The target is a NADAR domain-containing protein from Bacillales.

Target sequence: MAPGFPIFIGDIKIRTSEALYQACRFPHLPDVQRAIIREASPMTAKMKSKPHCRHSRADWDDVRIKIMRWCLRIKLFQNWTTFAVELERTEDFPIVEESHKDSFWGAIPDEDNHLYGTNALGRLLMELREEARNIHEESVVINTPNLEQFLLFGEPIPRITCRLKQQPSVVKSKSEKSDIEQIFLFEE

Starting nanobody, numbered sequentially: QVQLVESGGGLVQTGDSLRLSCAASGRTFSDYSMGWFRQAPGKERELVAAISRSGGLTYYADFAKGRFTISRDNAKNMLYLRMSSLKPEDTAVYYCAAVRSRILTGSSRMFDYWGQGTQVTVSS

Predicted structure:
């Protein structure tokens, strides 16, 4: 996934929503969280999480959609002038993520080219697309999920306030598009 | 950095079948989701079908379902559209389009690279 949608929890910069999502597995293991957050790409953040998966918070499977939704909302509202535009480029079409192995977050073709899987990421992105269209306020408050032990580096994660119209532009002008090989709508 | 060239268009009769091809050159073809779009005179460009990087996911416009089949051959860097039971209203310029993404969507705004198009004309 190309970087370009960083997020902040207080003063902590997190380069990808995937890194925040994976760190939320381990509220009781600050050193594991630091190793994950240190990574610049979603792929390496996921790789740093894998050795510790048996130590995930006990309710992970019950709460991971809630946590992913929260991470994606932060990404959207802290990157309003860029990510909301990318989301609107999908118009009203279905958003489907193709995956080789993950039938929950994406969709997997079977031997007969029929899709199966929940496509939970595509569904969350369609939710966010609708949320973005209905936002008319100048700021948004993102409450934390109602979860026990929702910690980052040992500290409770605060609610986040985002000012939508005054965010700095992080994207260069479209005149630099000549070398654009890839426009990622979403993190990989 | 991918270049797309369509071929296979032409004049056909109502009820005929036709296969469009799109040859891709440049960067690795298998990194791109692909689509076929069409534009009739005086109308806006519209989705015909889209296909994921692996070919495992497809999406069709309602008018294409049951009559058209999108497919790809990543070894040959080719995208195809097999059209059957053609009607005069299928008359249009057909365009091949590409975007480097694992996300499949039918929105023309998502596609960055476009061919020059091939004309399909279906007479009564």

Every structure and outcome described here is a prediction, and none comes from a binding experiment.

## Variant 1: G106→E

The first mutation placed a glutamate in the binder's CDR3. The starting design had no reliable docking position, so G106 had no contacts to assign. Predicted affinity fell, and the starting design remained the parent. The variant could not be placed reliably either, leaving no structural explanation.

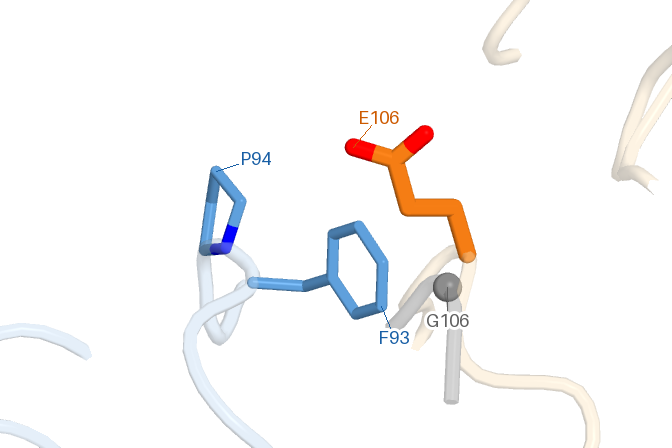
G106→E is shown with the old residue in gray, the new side chain in orange, and target F93 and P94 in blue. Each close-up shows one of several predicted models, with close polar atoms joined by dashes; some don't hold up in repeat predictions, and the text doesn't count them.

## Variant 2: L57→G + L104→F

Two binder leucines, neither with a known partner, became glycine in CDR2 and phenylalanine in CDR3. The variant came out ahead in the prediction and became the parent. F104 rested against target V96 and shared a main-chain hydrogen bond with it, while G57 grazed target L115. Better packing at 104 or less crowding at 57 may have let the binder settle, but the pair did not separate these effects.

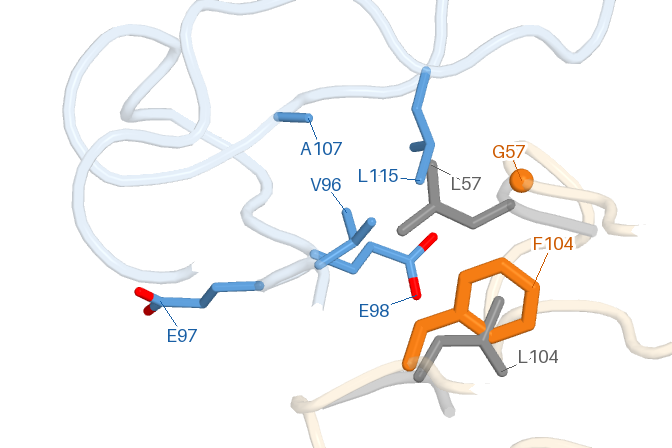
L57→G + L104→F is shown with target V96, E97, E98 and L115.

## Variant 3: Y32→E + R102→F

Y32 in CDR1 had no lasting contact, while R102 in CDR3 paired its backbone with that of target E98 and lay against target E187. Replacing them was expected to hurt, and the parent was kept. The variant had no dependable binding mode. Both mutations made the binder more negative, which may have suited this acidic part of the target poorly.

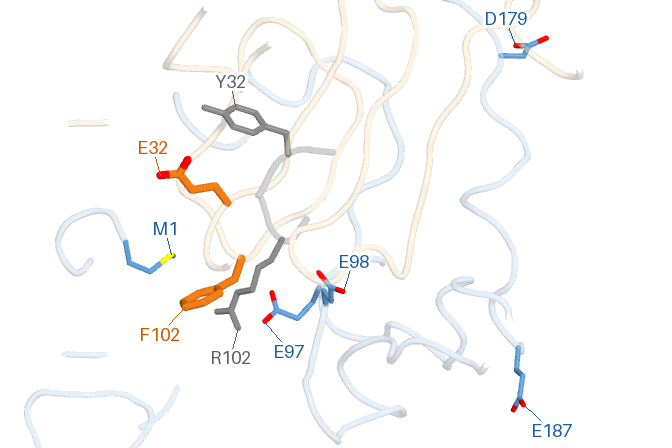
Y32→E + R102→F is shown with target E97, E98, D179 and E187.

## Variant 4: I103→L + T105→V

In the parent's CDR3, I103 touched target E97 and F186, and T105 hydrogen-bonded to the backbone of target P94. Predicted affinity rose sharply, and both mutations were carried forward.

L103 nestled against target I95, E97 and L125, and V105 against target T90 and I95. Binder R53 also gained a hydrogen bond to the backbone of target E98. Valine resembles threonine in shape but has a methyl in place of the hydroxyl. Nonpolar packing around target I95 probably outweighed the lost polar bond, although neither mutation was tested alone.

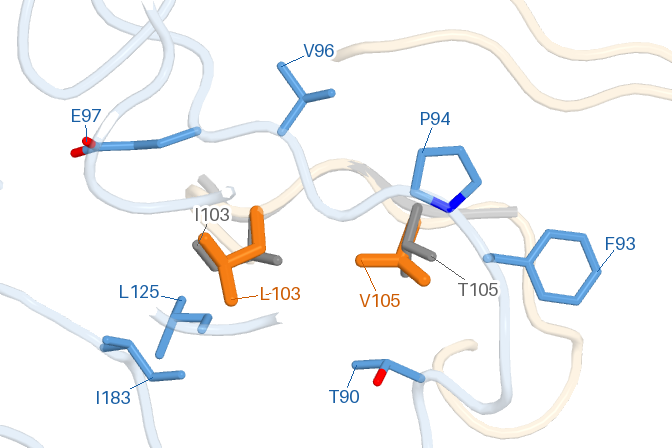
I103→L + T105→V is shown with target T90, P94, E97 and L125.

## Variant 5: S52→D + F104→T

Binder S52 in CDR2 hydrogen-bonded to target E98, and binder F104 held the main-chain link to target V96. The variant came out far behind in the prediction and was dropped. It could not be docked with confidence. Aspartate would put a negative charge beside target E98, and the small, branched threonine might support the CDR3 loop less well than phenylalanine. Either could explain the loss.

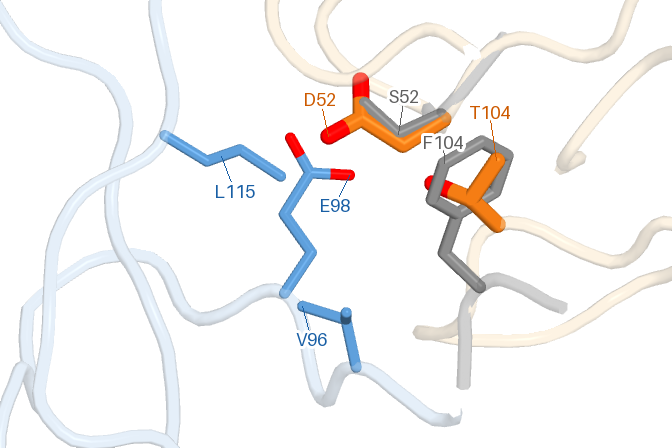
S52→D + F104→T is overlaid on the parent's pose beside target V96, E98 and L115.

## Variant 6: S52→H + F104→A

The same binder residues, bonded to target E98 and V96 respectively, next became histidine and alanine. Predicted affinity fell steeply, so the parent stood. No reliable pose emerged. Histidine may have been too bulky for the serine's place. Alanine can still form backbone bonds, so any cost at 104 probably came from losing the ring.

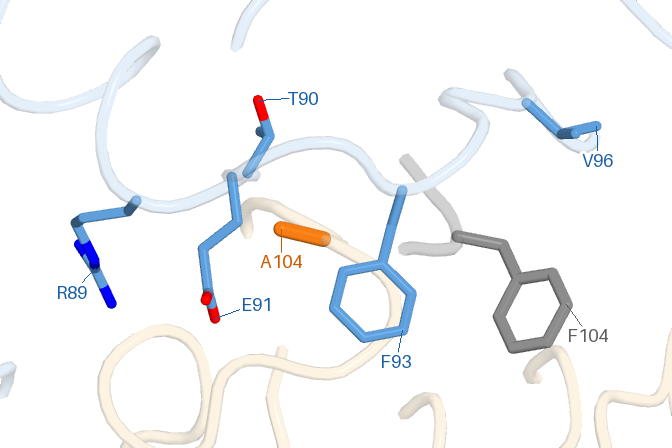
F104→A is overlaid on the parent's pose with target R89, T90, F93 and V96.

## Variant 7: G56→K + G57→L

In CDR2, G56 shared a backbone hydrogen bond with target L115, which G57 only brushed. Introducing lysine and restoring the original leucine was expected to hurt, and both glycines stayed.

The binder shifted, with K56 lightly touching target E98 and P109, and L57 pressing on both and on target L115. The backbone bond at 56 disappeared, and binder R53 lost its hydrogen bonds and salt bridge to target E98. The added bulk seems to have displaced the loop from its polar partners.

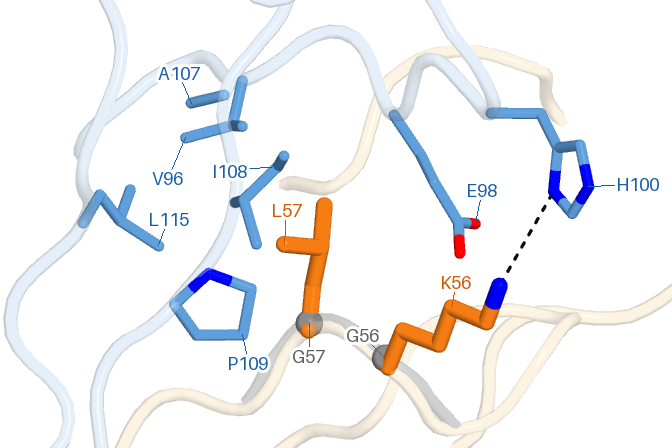
G56→K + G57→L is shown with target E98, P109 and L115, with the parent overlaid on the new pose.

## Variant 8: S101→G + D112→M

Within CDR3, S101 had no persistent contact, whereas D112 formed a salt bridge with target R89. A large fall in predicted affinity ruled the pair out. The binder adopted a different pose, with M112 against target D92 and G101 still unengaged. Losing the charge pair was a plausible cause, though glycine may also have loosened the loop.

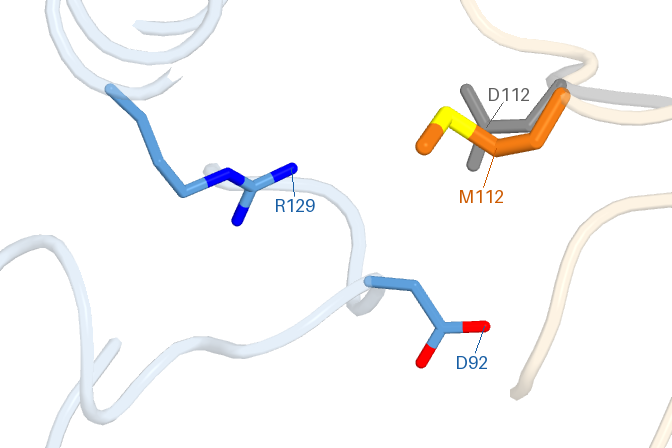
D112→M is shown with target D92 and R129, with the parent overlaid on the new pose.

## Variant 9: R100→L

R100 in the binder's CDR3 had no consistent partner on the target. With leucine there, the design came out far behind in the prediction, and arginine was retained. L100 met target I183 and binder G56 gained a backbone bond to target H114, while binder L47 lost its packing against target F93. These changes did not readily explain so large a loss; the arginine may have helped to shape the loop.

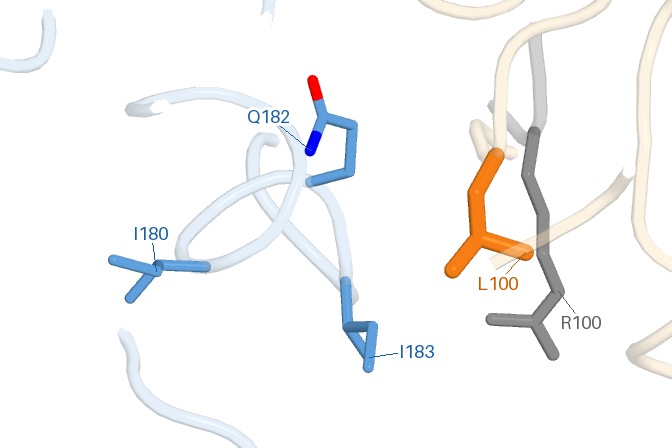
R100→L is shown with target I180, Q182 and I183.

## Variant 10: G56→V + V105→S

Binder G56 was backbone-bonded to target L115, and binder V105 sat against target T90 and I95. Mutating both was expected to hurt badly, leaving the parent in place. The variant found no convincing position on the target. Valine may have strained a CDR2 conformation suited to glycine, while serine would offer little nonpolar surface to target I95.

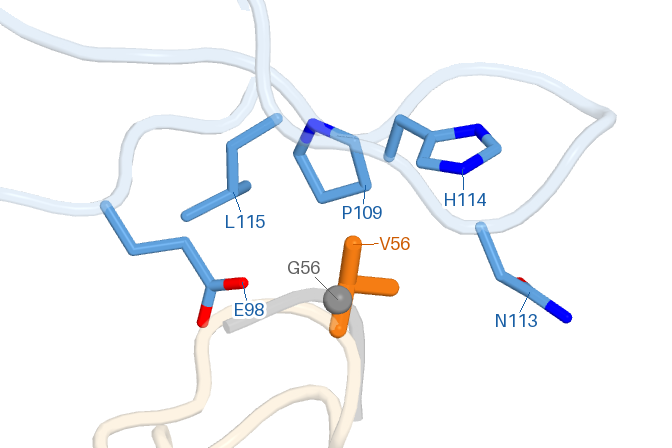
G56→V is shown with target E98, N113, H114 and L115.

## Variant 11: V105→I + M110→T

These CDR3 residues both touched target T90, with V105 also reaching target I95 and M110 reaching target R89. Predicted affinity fell a long way, and neither mutation was kept. The binding mode became uncertain. Isoleucine's extra carbon might have overfilled a snug site, or threonine might have been too short and polar to replace methionine.

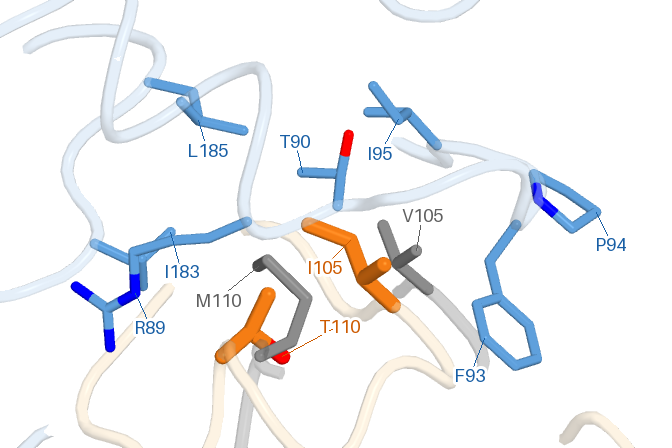
V105→I + M110→T is shown with target R89, T90 and I95.

## Variant 12: G106→V

Binder G106 made only glancing contact with target F93. Valine came out ahead in the prediction, and this variant became the parent.

V106 packed against the ring of target F93, and the pose shifted. Binder T58 gained a main-chain bond with target N113. Meanwhile binder L47 left target F93, and binder R53 lost its salt bridge to target E98 and its bond to that residue's backbone. Covering the aromatic ring with a nonpolar side chain probably helped to offset those losses. That would also fit the result for glutamate here, although it was tried in an earlier parent.

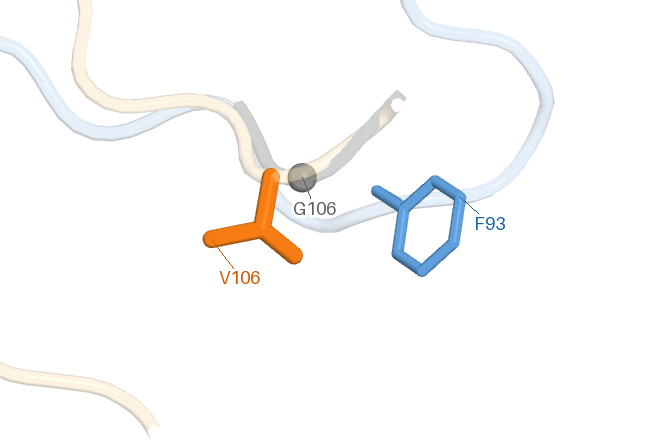
G106→V is shown with target F93.

## Variant 13: F104→Y

This mutation added a hydroxyl to binder F104, the backbone partner of target V96. It was expected to hurt greatly, so phenylalanine stayed. Y104 kept the backbone bond and added packing against target L115, so the contacts did not account for the result. One possibility was that the hydroxyl became buried without a hydrogen-bond partner.

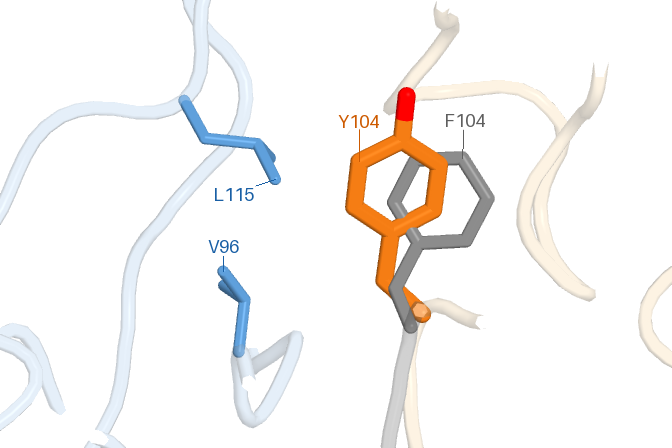
F104→Y is shown with target V96 and L115.

## Variant 14: L103→V + S107→I

Binder L103 lay against target I95, E97 and L125. Binder S107 fitted among target T90, E91 and F93, hydrogen-bonding to E91 and to the backbone of target R89. The variant finished far behind in the prediction and was set aside. It had no trustworthy pose. Valine may have lacked leucine's reach, and isoleucine would bring bulk to a polar site while removing the serine hydroxyl.

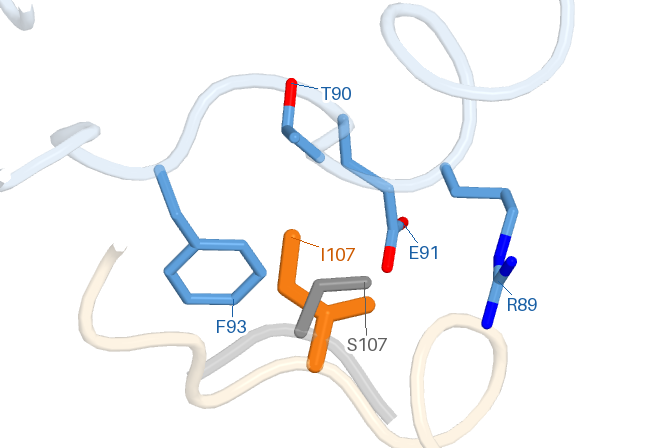
S107→I is overlaid on the parent's pose with target R89, T90, E91 and F93.

## Variant 15: S52→Y + V99→R

Binder S52 hydrogen-bonded to target E98, while V99 in CDR3 had no stable contact. Predicted affinity fell heavily, and the parent was retained. In a shifted pose, Y52 leaned on target E98 without the hydrogen bond. R99 formed a salt bridge with target E86 but lay close to target R89, to which binder M110 lost its backbone bond. Charge repulsion and the missing bonds probably outweighed the new salt bridge.

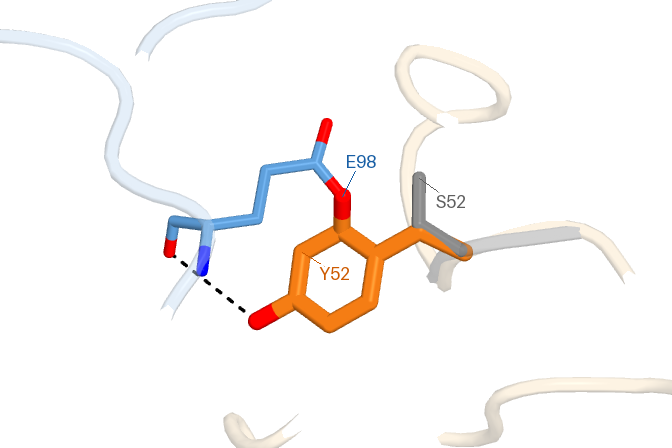
S52→Y is shown with target E98, with the parent overlaid on the new pose.

## What the predictions favored

The best design was variant 12, carrying L57→G + I103→L + L104→F + T105→V + G106→V. It came out far ahead of the start in the prediction, with a confidently modelled interface.

Final sequence: QVQLVESGGGLVQTGDSLRLSCAASGRTFSDYSMGWFRQAPGKERELVAAISRSGGGTYYADFAKGRFTISRDNAKNMLYLRMSSLKPEDTAVYYCAAVRSRLFVVSSRMFDYWGQGTQVTVSS

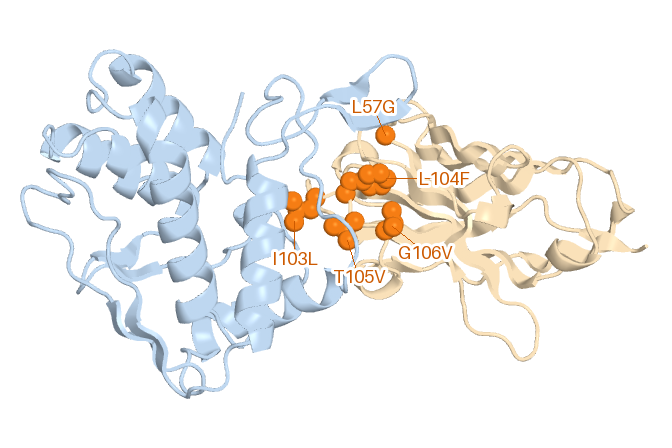
The final complex is shown with the target in pale blue, the binder in pale orange and the side chains changed from the start as orange spheres.

The predictions favored a nonpolar CDR3 stretch: leucine at 103 and valine at 105 around target I95, phenylalanine at 104 with its backbone bonded to target V96, and valine at 106 on target F93. Of these gains, only V106 was isolated by a single mutation. On either side, binder R102 and D112 formed salt bridges with target E97 and R89 respectively, the small, polar S107 bonded to target R89 and E91, and the long side chain of binder M110 covered target R89 and T90.

In CDR2, the predictions favored small residues, with serine at 52 and glycines at 56 and 57. Binder S52, R53 and S54 hydrogen-bonded to target E98, and binder G55 and T58 to target N113.

The clearest things to avoid were tyrosine at 104, leucine at 100 and, in the starting design, glutamate at 106, each of which lowered predicted affinity alone. Paired mutations argued less directly against bulk in CDR2 or at 107, shorter side chains at 103–105 or 110, loss of the acid at 112, negative charge near target E98 and positive charge near target R89.